Scientist: The target is a peptidase inhibitor family I36 protein from Actinomycetes, or possibly one domain of it: MTLASQGAAQASFAQCDSTRVCGWGNNDYNWLIIERNSGLPLANHQGDANNELDSWANRSTQNARGYAEWNYGGDCMTFTRGDSDGHVAPWNSDEVSSTSTAAGC

The starting design is an 86-residue minibinder: QQVVDFSNEERRAKQSQEIDGGDPVVVRPLRTLVRLNETVTVEIEFASGDVRTYPATLVNIDPSKGKVRFRVDVGNDAVVVEVRLQ

Predicted structure:
Amino acid sequence: MTLASQGAAQASFAQCDSTRVCGWGNNDYNWLIIERNSGLPLANHQGDANNELDSWANRSTQNARGYAEWNYGGDCMTFTRGDSDGHVAPWNSDEVSSTSTAAGC
Amino acid sequence: QQVVDFSNEERRAKQSQEIDGGDPVVVRPLRTLVRLNETVTVEIEFASGDVRTYPATLVNIDPSKGKVRFRVDVGNDAVVVEVRLQ
Repeated sequence: MTLASQGAAQASFAQCDSTRVCGWGNNDYNWLIIERNSGLPLANHQGDANNELDSWANRSTQNARGYAEWNYGGDCMTFTRGDSDGHVAPWNSDEVSSTSTAAGC
Repeated sequence: QQVVDFSNEERRAKQSQEIDGGDPVVVRPLRTLVRLNETVTVEIEFASGDVRTYPATLVNIDPSKGKVRFRVDVGNDAVVVEVRLQ
């Protein structure tokens, strides 16, 4: 493997399509882990569910939500339409493991 | 500008969301050199043995852990796939 990357933050907010809902595993929109179209039913996150969601953006016109566990399990966090958060608070340490982009909590 | 050289690399998908109802196992860009945030065509081999192609964007590079992430565009939706390079 030949990589020419460094550990600096990547400019990644633009990786979220202007109509989609996105989550990143690090603060400040770094380390994209989810990107989903708006209006979709709950989906369980595979593989990447071990990363804590540390930032998110909802560039759609509908609220979305994430759950700490699969299948609507655990605490629910609303991803408010048109909003973003580059620093999800540490006490929301529940991993986001499933997401619906059809409604908020 | 960050670039990954995919020549002669094993490109195993880490357990990820299904794509078109299948379980992706290998993600193989159709170009040797891919820039960060560049969209390229990838071949995805599924656990079934099926192979399909998708537009995908290289969205993350982690050289210390030997892995990258692609945002794979599936119709109007997307799936982010972690790919181990070793």

How does it sit?

Colleague: Every structure and binding outcome here is predicted, not measured. The binder lays strands 6 to 8 against the target's W31 to E35, with salt bridges to the target's R20, E35 and D48. Its first strand pairs with the target's N-terminus, and its Q15 and Q17 reach the target's N44 to G47 loop.

Scientist: The first step combines Q17H, A78V and E82Q. Binder Q17 touches the target's N44 backbone and Q46, A78 rests on target E35, and E82 lies near target D48. What happens to affinity?

Colleague: Predicted affinity rises sharply, making this the template. The pose shifts: H17 packs against the target's I34, R36 and A43, V78 covers its R20 and E35, and Q82 only grazes its D48. Fuller packing and less charge repulsion may both help, but no change is isolated.

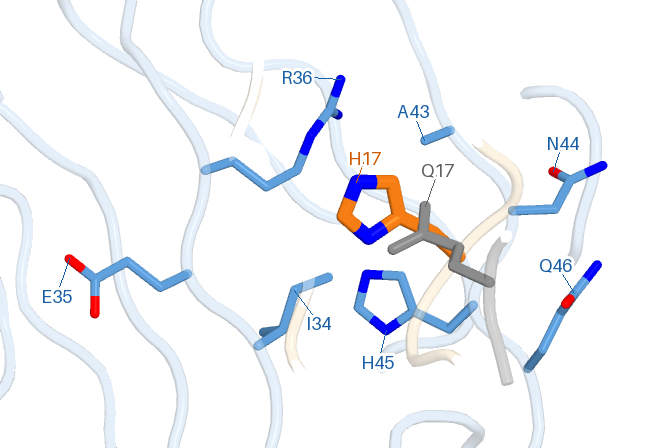
Q17H near target I34, R36 and A43, with old side chains gray, new ones orange and target residues blue throughout the close-ups. In every panel, a dashed line is a polar contact in that particular model; only those that persist from model to model count as bonds in the text.

Scientist: Next come Q15S, H17T and V79N. Binder Q15 hydrogen-bonds to target Q46, H17 has that packing, and V79 skims target E35. Is binding lower or higher?

Colleague: Much lower in the prediction, so the template stays. No reliable pose emerges. Shortening the side chains at 15 and 17 might weaken their hold, though V79N could also contribute.

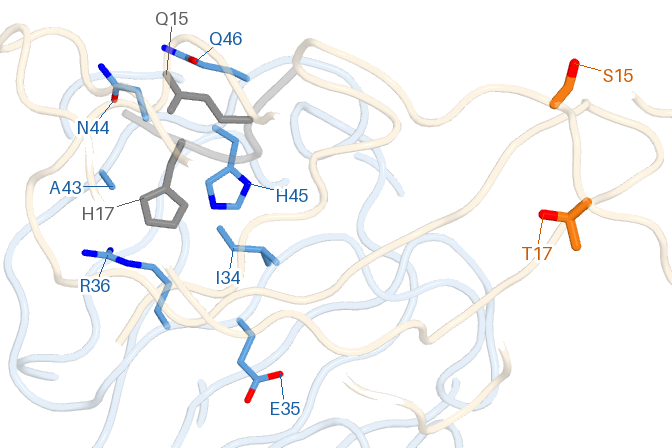
H17T and Q15S overlaid on the template's pose, near target I34, R36, A43 and Q46.

Scientist: Binder E9 has no lasting target contact in the template. Can you tell me whether E9I improves or worsens binding?

Colleague: Neither; it is predicted to be neutral and isn't kept. Isoleucine finds no steady partner either.

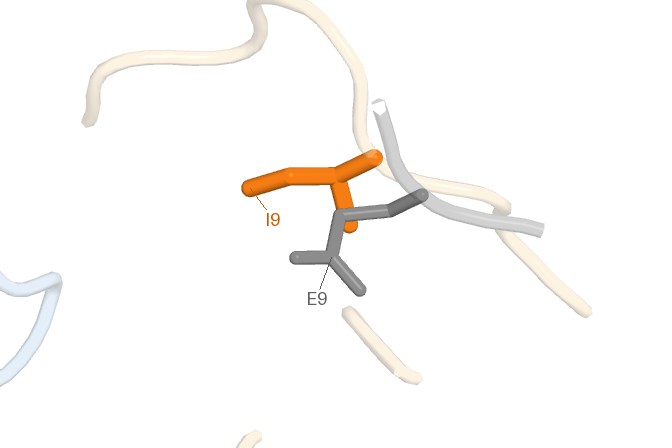
E9I, with no target residue close enough to draw.

Scientist: Binder R69 lies against target W31 and salt-bridges target D48. Binder D77 salt-bridges target R36, packs against its L40 and hydrogen-bonds to its N37 backbone. What do R69Q and D77N do to affinity?

Colleague: Computed affinity falls steeply, and we keep the template. Q69 retains only target W31, and N77 merely brushes its former partners. Neutral amides cannot form salt bridges, a plausible cause, though either site could be responsible.

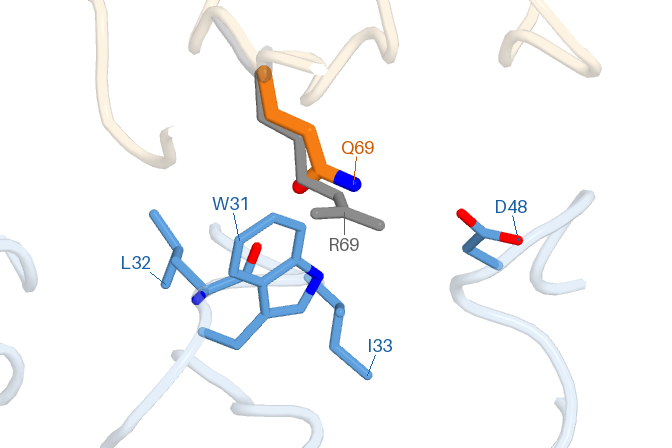
R69Q beside target W31, L32, I33 and D48.

Scientist: Binder V59 packs against the target's Q15 and L32, and its backbone hydrogen-bonds to that Q15. Is binding lower or higher after V59F?

Colleague: Predicted binding is lower, so the change is dropped. F59 keeps the hydrogen bond and target L32 but stops packing on target Q15, while binder N60 and V80 lose packing too. The ring may fit this spot less well than compact valine.

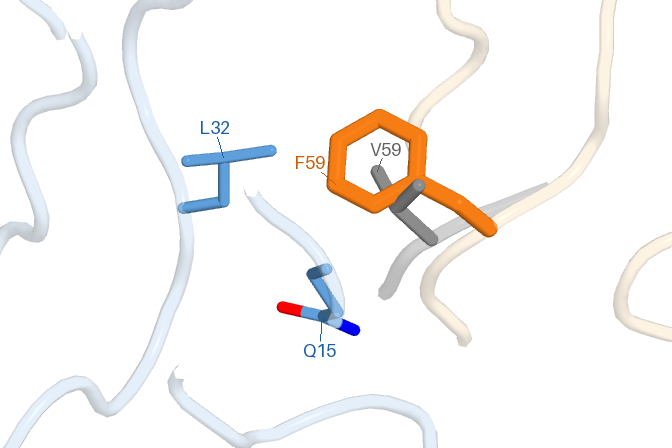
V59F beside target Q15 and L32.

Scientist: Binder K67 forms a salt bridge with target D48. Does K67D improve or worsen binding?

Colleague: It worsens predicted binding, and the template stands. D67 has no stable contact, the pose moves, and binder H17 leaves target I34 and R36. Replacing a positive partner of that aspartate with a negative one probably explains it.

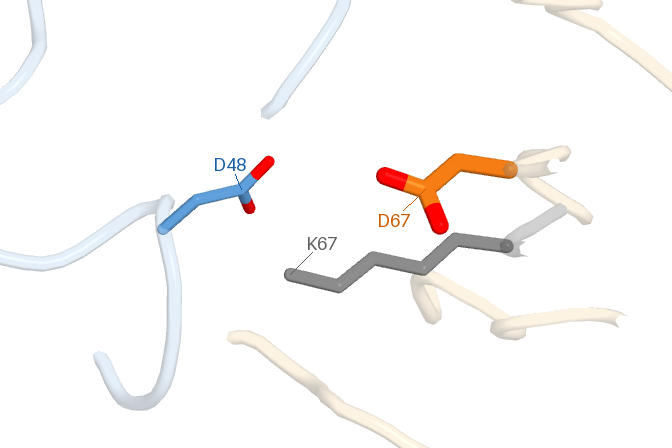
K67D near target D48.

Scientist: Now Q15N, D62E and R69Y. Binder Q15 bonds to target Q46, D62 and R69 both touch target W31, and R69 pairs with target D48. What happens to affinity?

Colleague: It is predicted to drop a long way, so none is kept. In a shifted pose, N15 hardly reaches the target and E62 loses steady contact. Y69 packs and hydrogen-bonds with target W31 but abandons D48, which may be part of the cost.

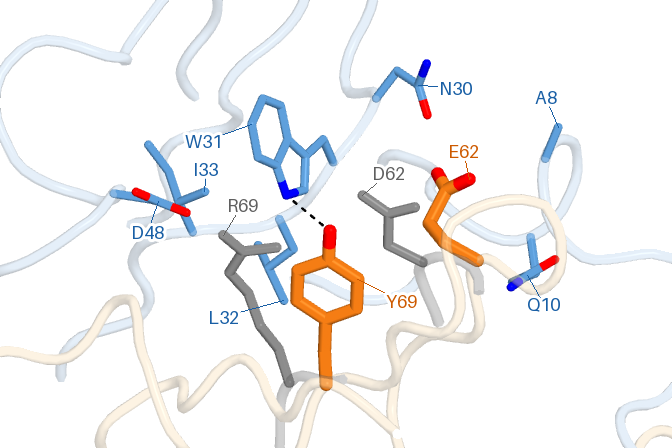
R69Y and D62E near target W31, L32 and D48.

Scientist: What about E18R with R69H? Binder E18 grazes target N44 and Q46, and R69 still spans target W31 and D48. Is binding lower or higher?

Colleague: Higher in the model, and this becomes the template. H69 packs against both partners and hydrogen-bonds to target D48 and the L32 backbone, so a salt bridge from this position seems dispensable. R18 still makes only glancing contact. That points toward the histidine, a compact ring able to pack and hydrogen-bond, but neither change is tried alone.

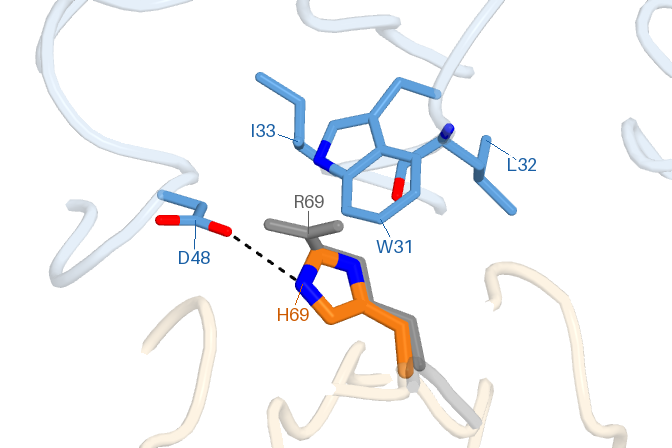
R69H among target W31, L32, I33 and D48.

Scientist: The next step is H69Y, N76V and D77W. Binder H69 has those contacts, N76's backbone bonds to target N37, and D77 holds target R36, N37 and L40. Does binding improve or worsen?

Colleague: The prediction is far worse, with no trustworthy pose, and the template remains. Larger rings may crowd both sites, and tryptophan cannot supply aspartate's charge, but the causes can't be separated.

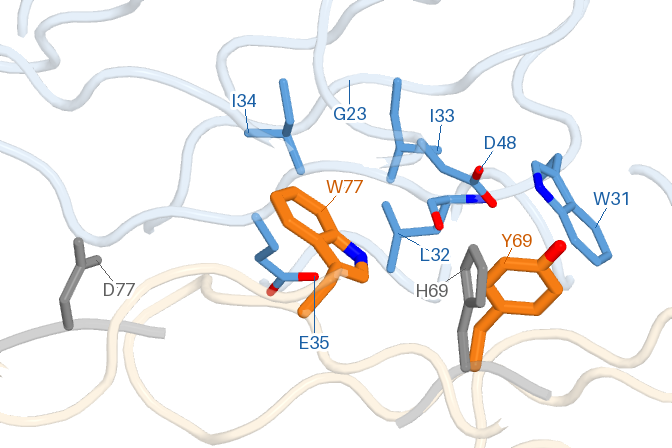
H69Y and D77W overlaid on the template's pose, with target W31 to E35 and D48.

Scientist: Binder V78 rests against target R20 and E35. What happens to affinity with V78T?

Colleague: Modelled affinity falls, so valine stays. T78 hydrogen-bonds to the target's E35 backbone but loses the packing. Since threonine is about valine's size, this spot seems to prefer a nonpolar group against the carbon stems of those charged side chains.

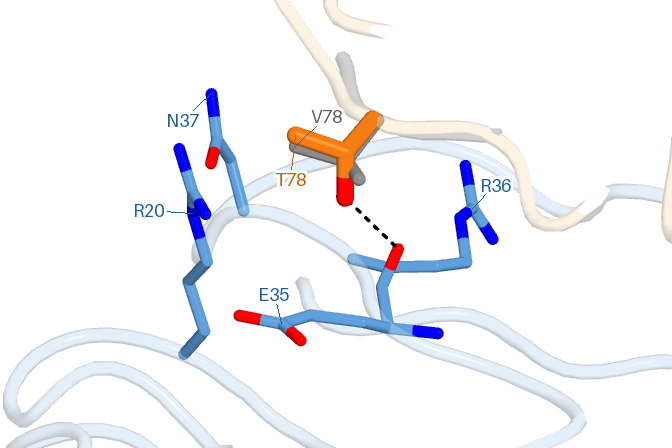
V78T near target R20, E35, R36 and N37.

Scientist: Binder S16 uses its backbone to bond with target H45 and Q46. Binder N60 packs on target W31 and bonds to its L32 backbone. Is binding lower or higher after S16N and N60S?

Colleague: It is predicted to be much lower, and both are discarded. S60 preserves those contacts, whereas N16 loses its hydrogen bonds and binder H17 comes off target R36 and A43. I suspect a disturbance of that binder loop, though N60S isn't ruled out.

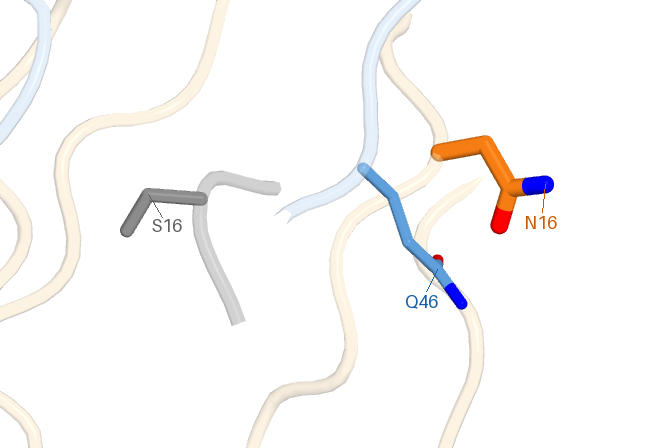
S16N near target Q46, with the old binder overlaid on the new pose.

Scientist: Binder Q15 now only skims target Q46. Does Q15P improve or worsen binding?

Colleague: It improves predicted binding, giving a new template. P15 just brushes target Q46 and G47. Binder V80 regains target L32, while S16 and H17 lose target H45. These contacts don't explain the gain; proline might stiffen the backbone favorably.

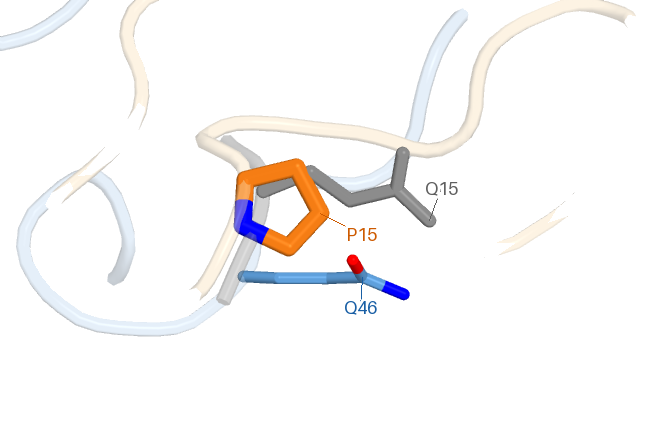
Q15P near target Q46.

Scientist: Binder G21 makes no persistent target contact. What does G21D do to affinity?

Colleague: Predicted affinity holds steady, and the template is unchanged. The aspartate doesn't engage the target either.

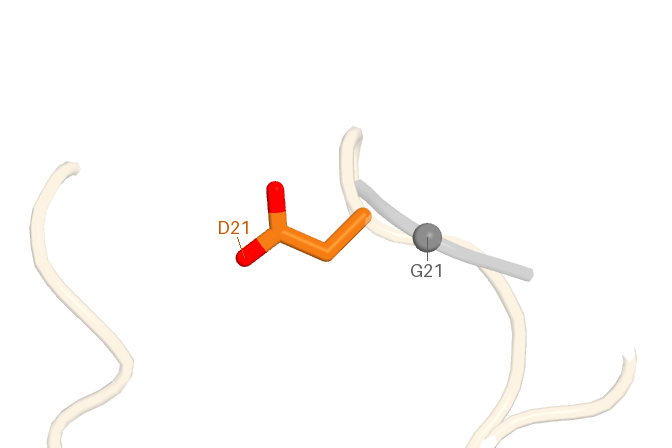
G21D, with no target residue near enough to show.

Scientist: Binder D73 salt-bridges target R20, as D77 does target R36. Is binding lower or higher with D73Y and D77S?

Colleague: Far lower by prediction, with no dependable pose, so both aspartates stay. Leaving those arginines without their acidic partners is a likely reason, though each change's share is unknown.

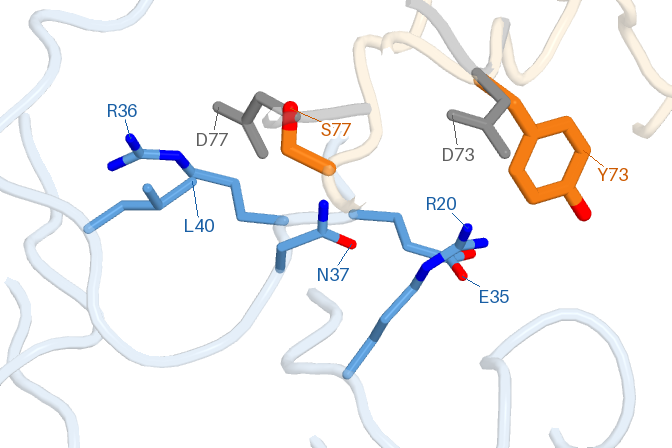
D77S and D73Y overlaid on the template's pose, near target R20, R36, N37 and L40.

Scientist: Then N60H, D62A and D77G. Binder N60 and D62 lie against target W31, with N60 also bonding to its L32 backbone, and D77 grips the target around R36. Do they improve or worsen binding?

Colleague: They greatly worsen predicted binding and aren't carried forward. The model cannot place the binder with confidence. Altering both the W31 patch and the R36 pairing may remove too much support.

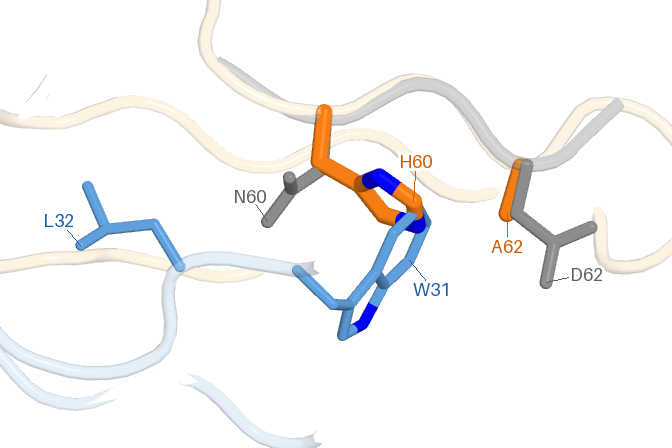
N60H and D62A overlaid on the template's pose, beside target W31 and L32.

Scientist: Binder V59 sits on target Q15 and L32, next to N60 on target W31 and L32. What happens to affinity with V59Q and N60Y?

Colleague: Computed affinity falls heavily, so the template holds. Q59 adds hydrogen bonds to the target's Q15 backbone and E35, and Y60 still packs on W31, but both lose target L32. Binder H69 also loses target D48, and D73 loses target R20. Larger side chains here may displace the neighboring strand from its partners.

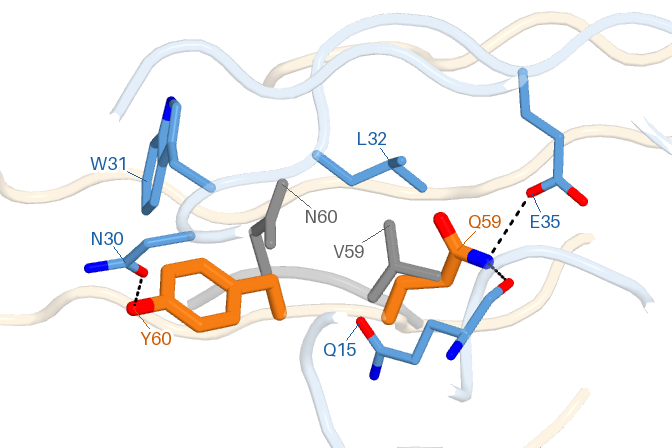
V59Q and N60Y near target Q15, W31, L32 and E35.

Scientist: Suppose those same positions get V59L and N60V, along with K67N, where the binder's lysine pairs with target D48. Is binding lower or higher?

Colleague: Much lower, the model predicts, and we keep the template. L59 packs on target Q15 without the backbone bond, V60 touches target Q10 instead, and N67 has no steady partner. Binder N37 and D73 lose their polar links too. The damage probably has several sources.

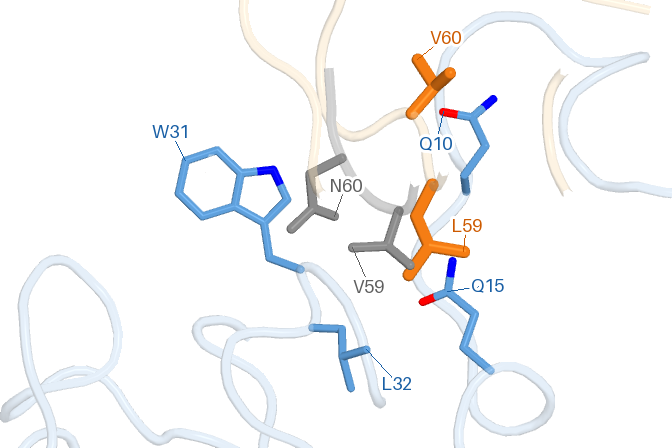
V59L and N60V near target Q10, Q15, W31 and L32.

Scientist: Consider N60D, D62G and H69R. All three binder residues touch target W31, while N60 bonds to target L32 and H69 to target D48. Does binding improve or worsen?

Colleague: Predicted binding is far worse, no credible pose appears, and the changes are dropped. Earlier templates accommodate arginine at 69, so it is unlikely to be the whole explanation. Disturbing so much around target W31 may be the problem.

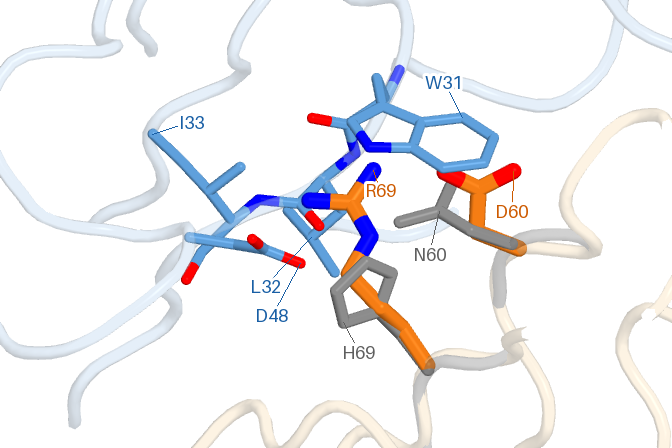
H69R and N60D overlaid on the template's pose, near target W31, L32, I33 and D48.

Scientist: Binder P24 sits in a loop without steady target contact. What happens to affinity with P24A?

Colleague: It stays about level in the prediction, and proline is retained. Alanine likewise remains clear of the interface.

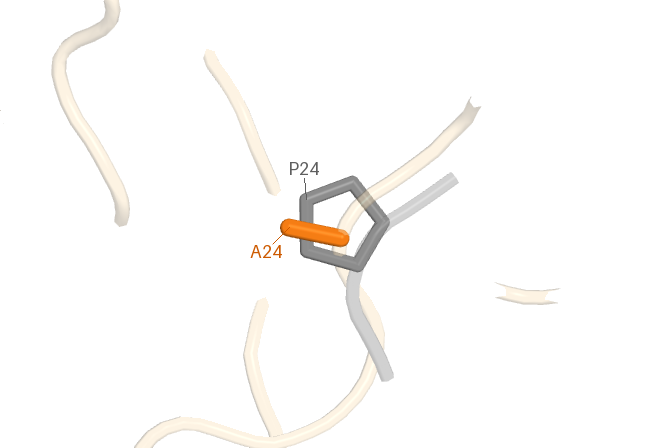
P24A, with no target residue within drawing range.

Scientist: Which design is best overall?

Colleague: The template carrying Q15P, Q17H, E18R, R69H, A78V and E82Q. It is predicted to bind far better than the start, with a confidently modelled interface. Its sequence is: QQVVDFSNEERRAKPSHRIDGGDPVVVRPLRTLVRLNETVTVEIEFASGDVRTYPATLVNIDPSKGKVHFRVDVGNDVVVVQVRLQ

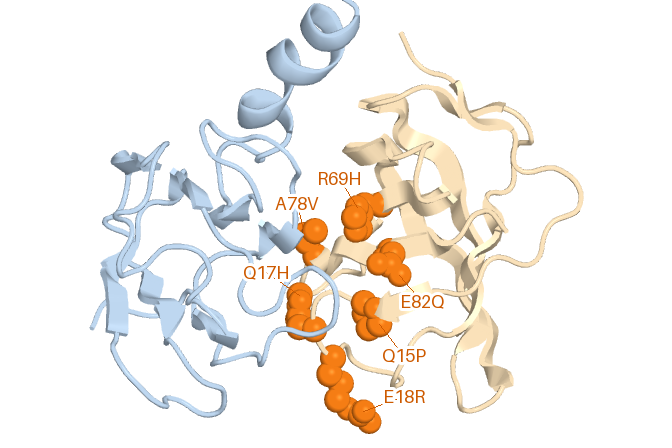
The final complex, with the target pale blue, the binder pale orange and side chains that differ from the start as orange spheres.

Scientist: So what does this target want from a binder?

Colleague: The predictions favor compact nonpolar side chains along the middle: binder V59 on target Q15 and L32, V78 on target R20 and E35, and V80 on target L32 to I34. Around target W31 they favor binder N60, D62 and H69, with the histidine also bonding to target D48.

They also favor complementary charges: binder K67 with target D48, R71 with target E35, D73 with target R20, and D77 with target R36. At the edge, the best design has proline at 15, the S16 backbone paired with target Q46, and H17 against target R36 and A43.

Single changes argue against a large ring at 59, an acid at 67 and a hydroxyl at 78. Replacing N60 or D77 also looks risky, though that evidence comes only from combined changes. The substitutions at binder positions 9, 21 and 24, away from the interface, make little predicted difference.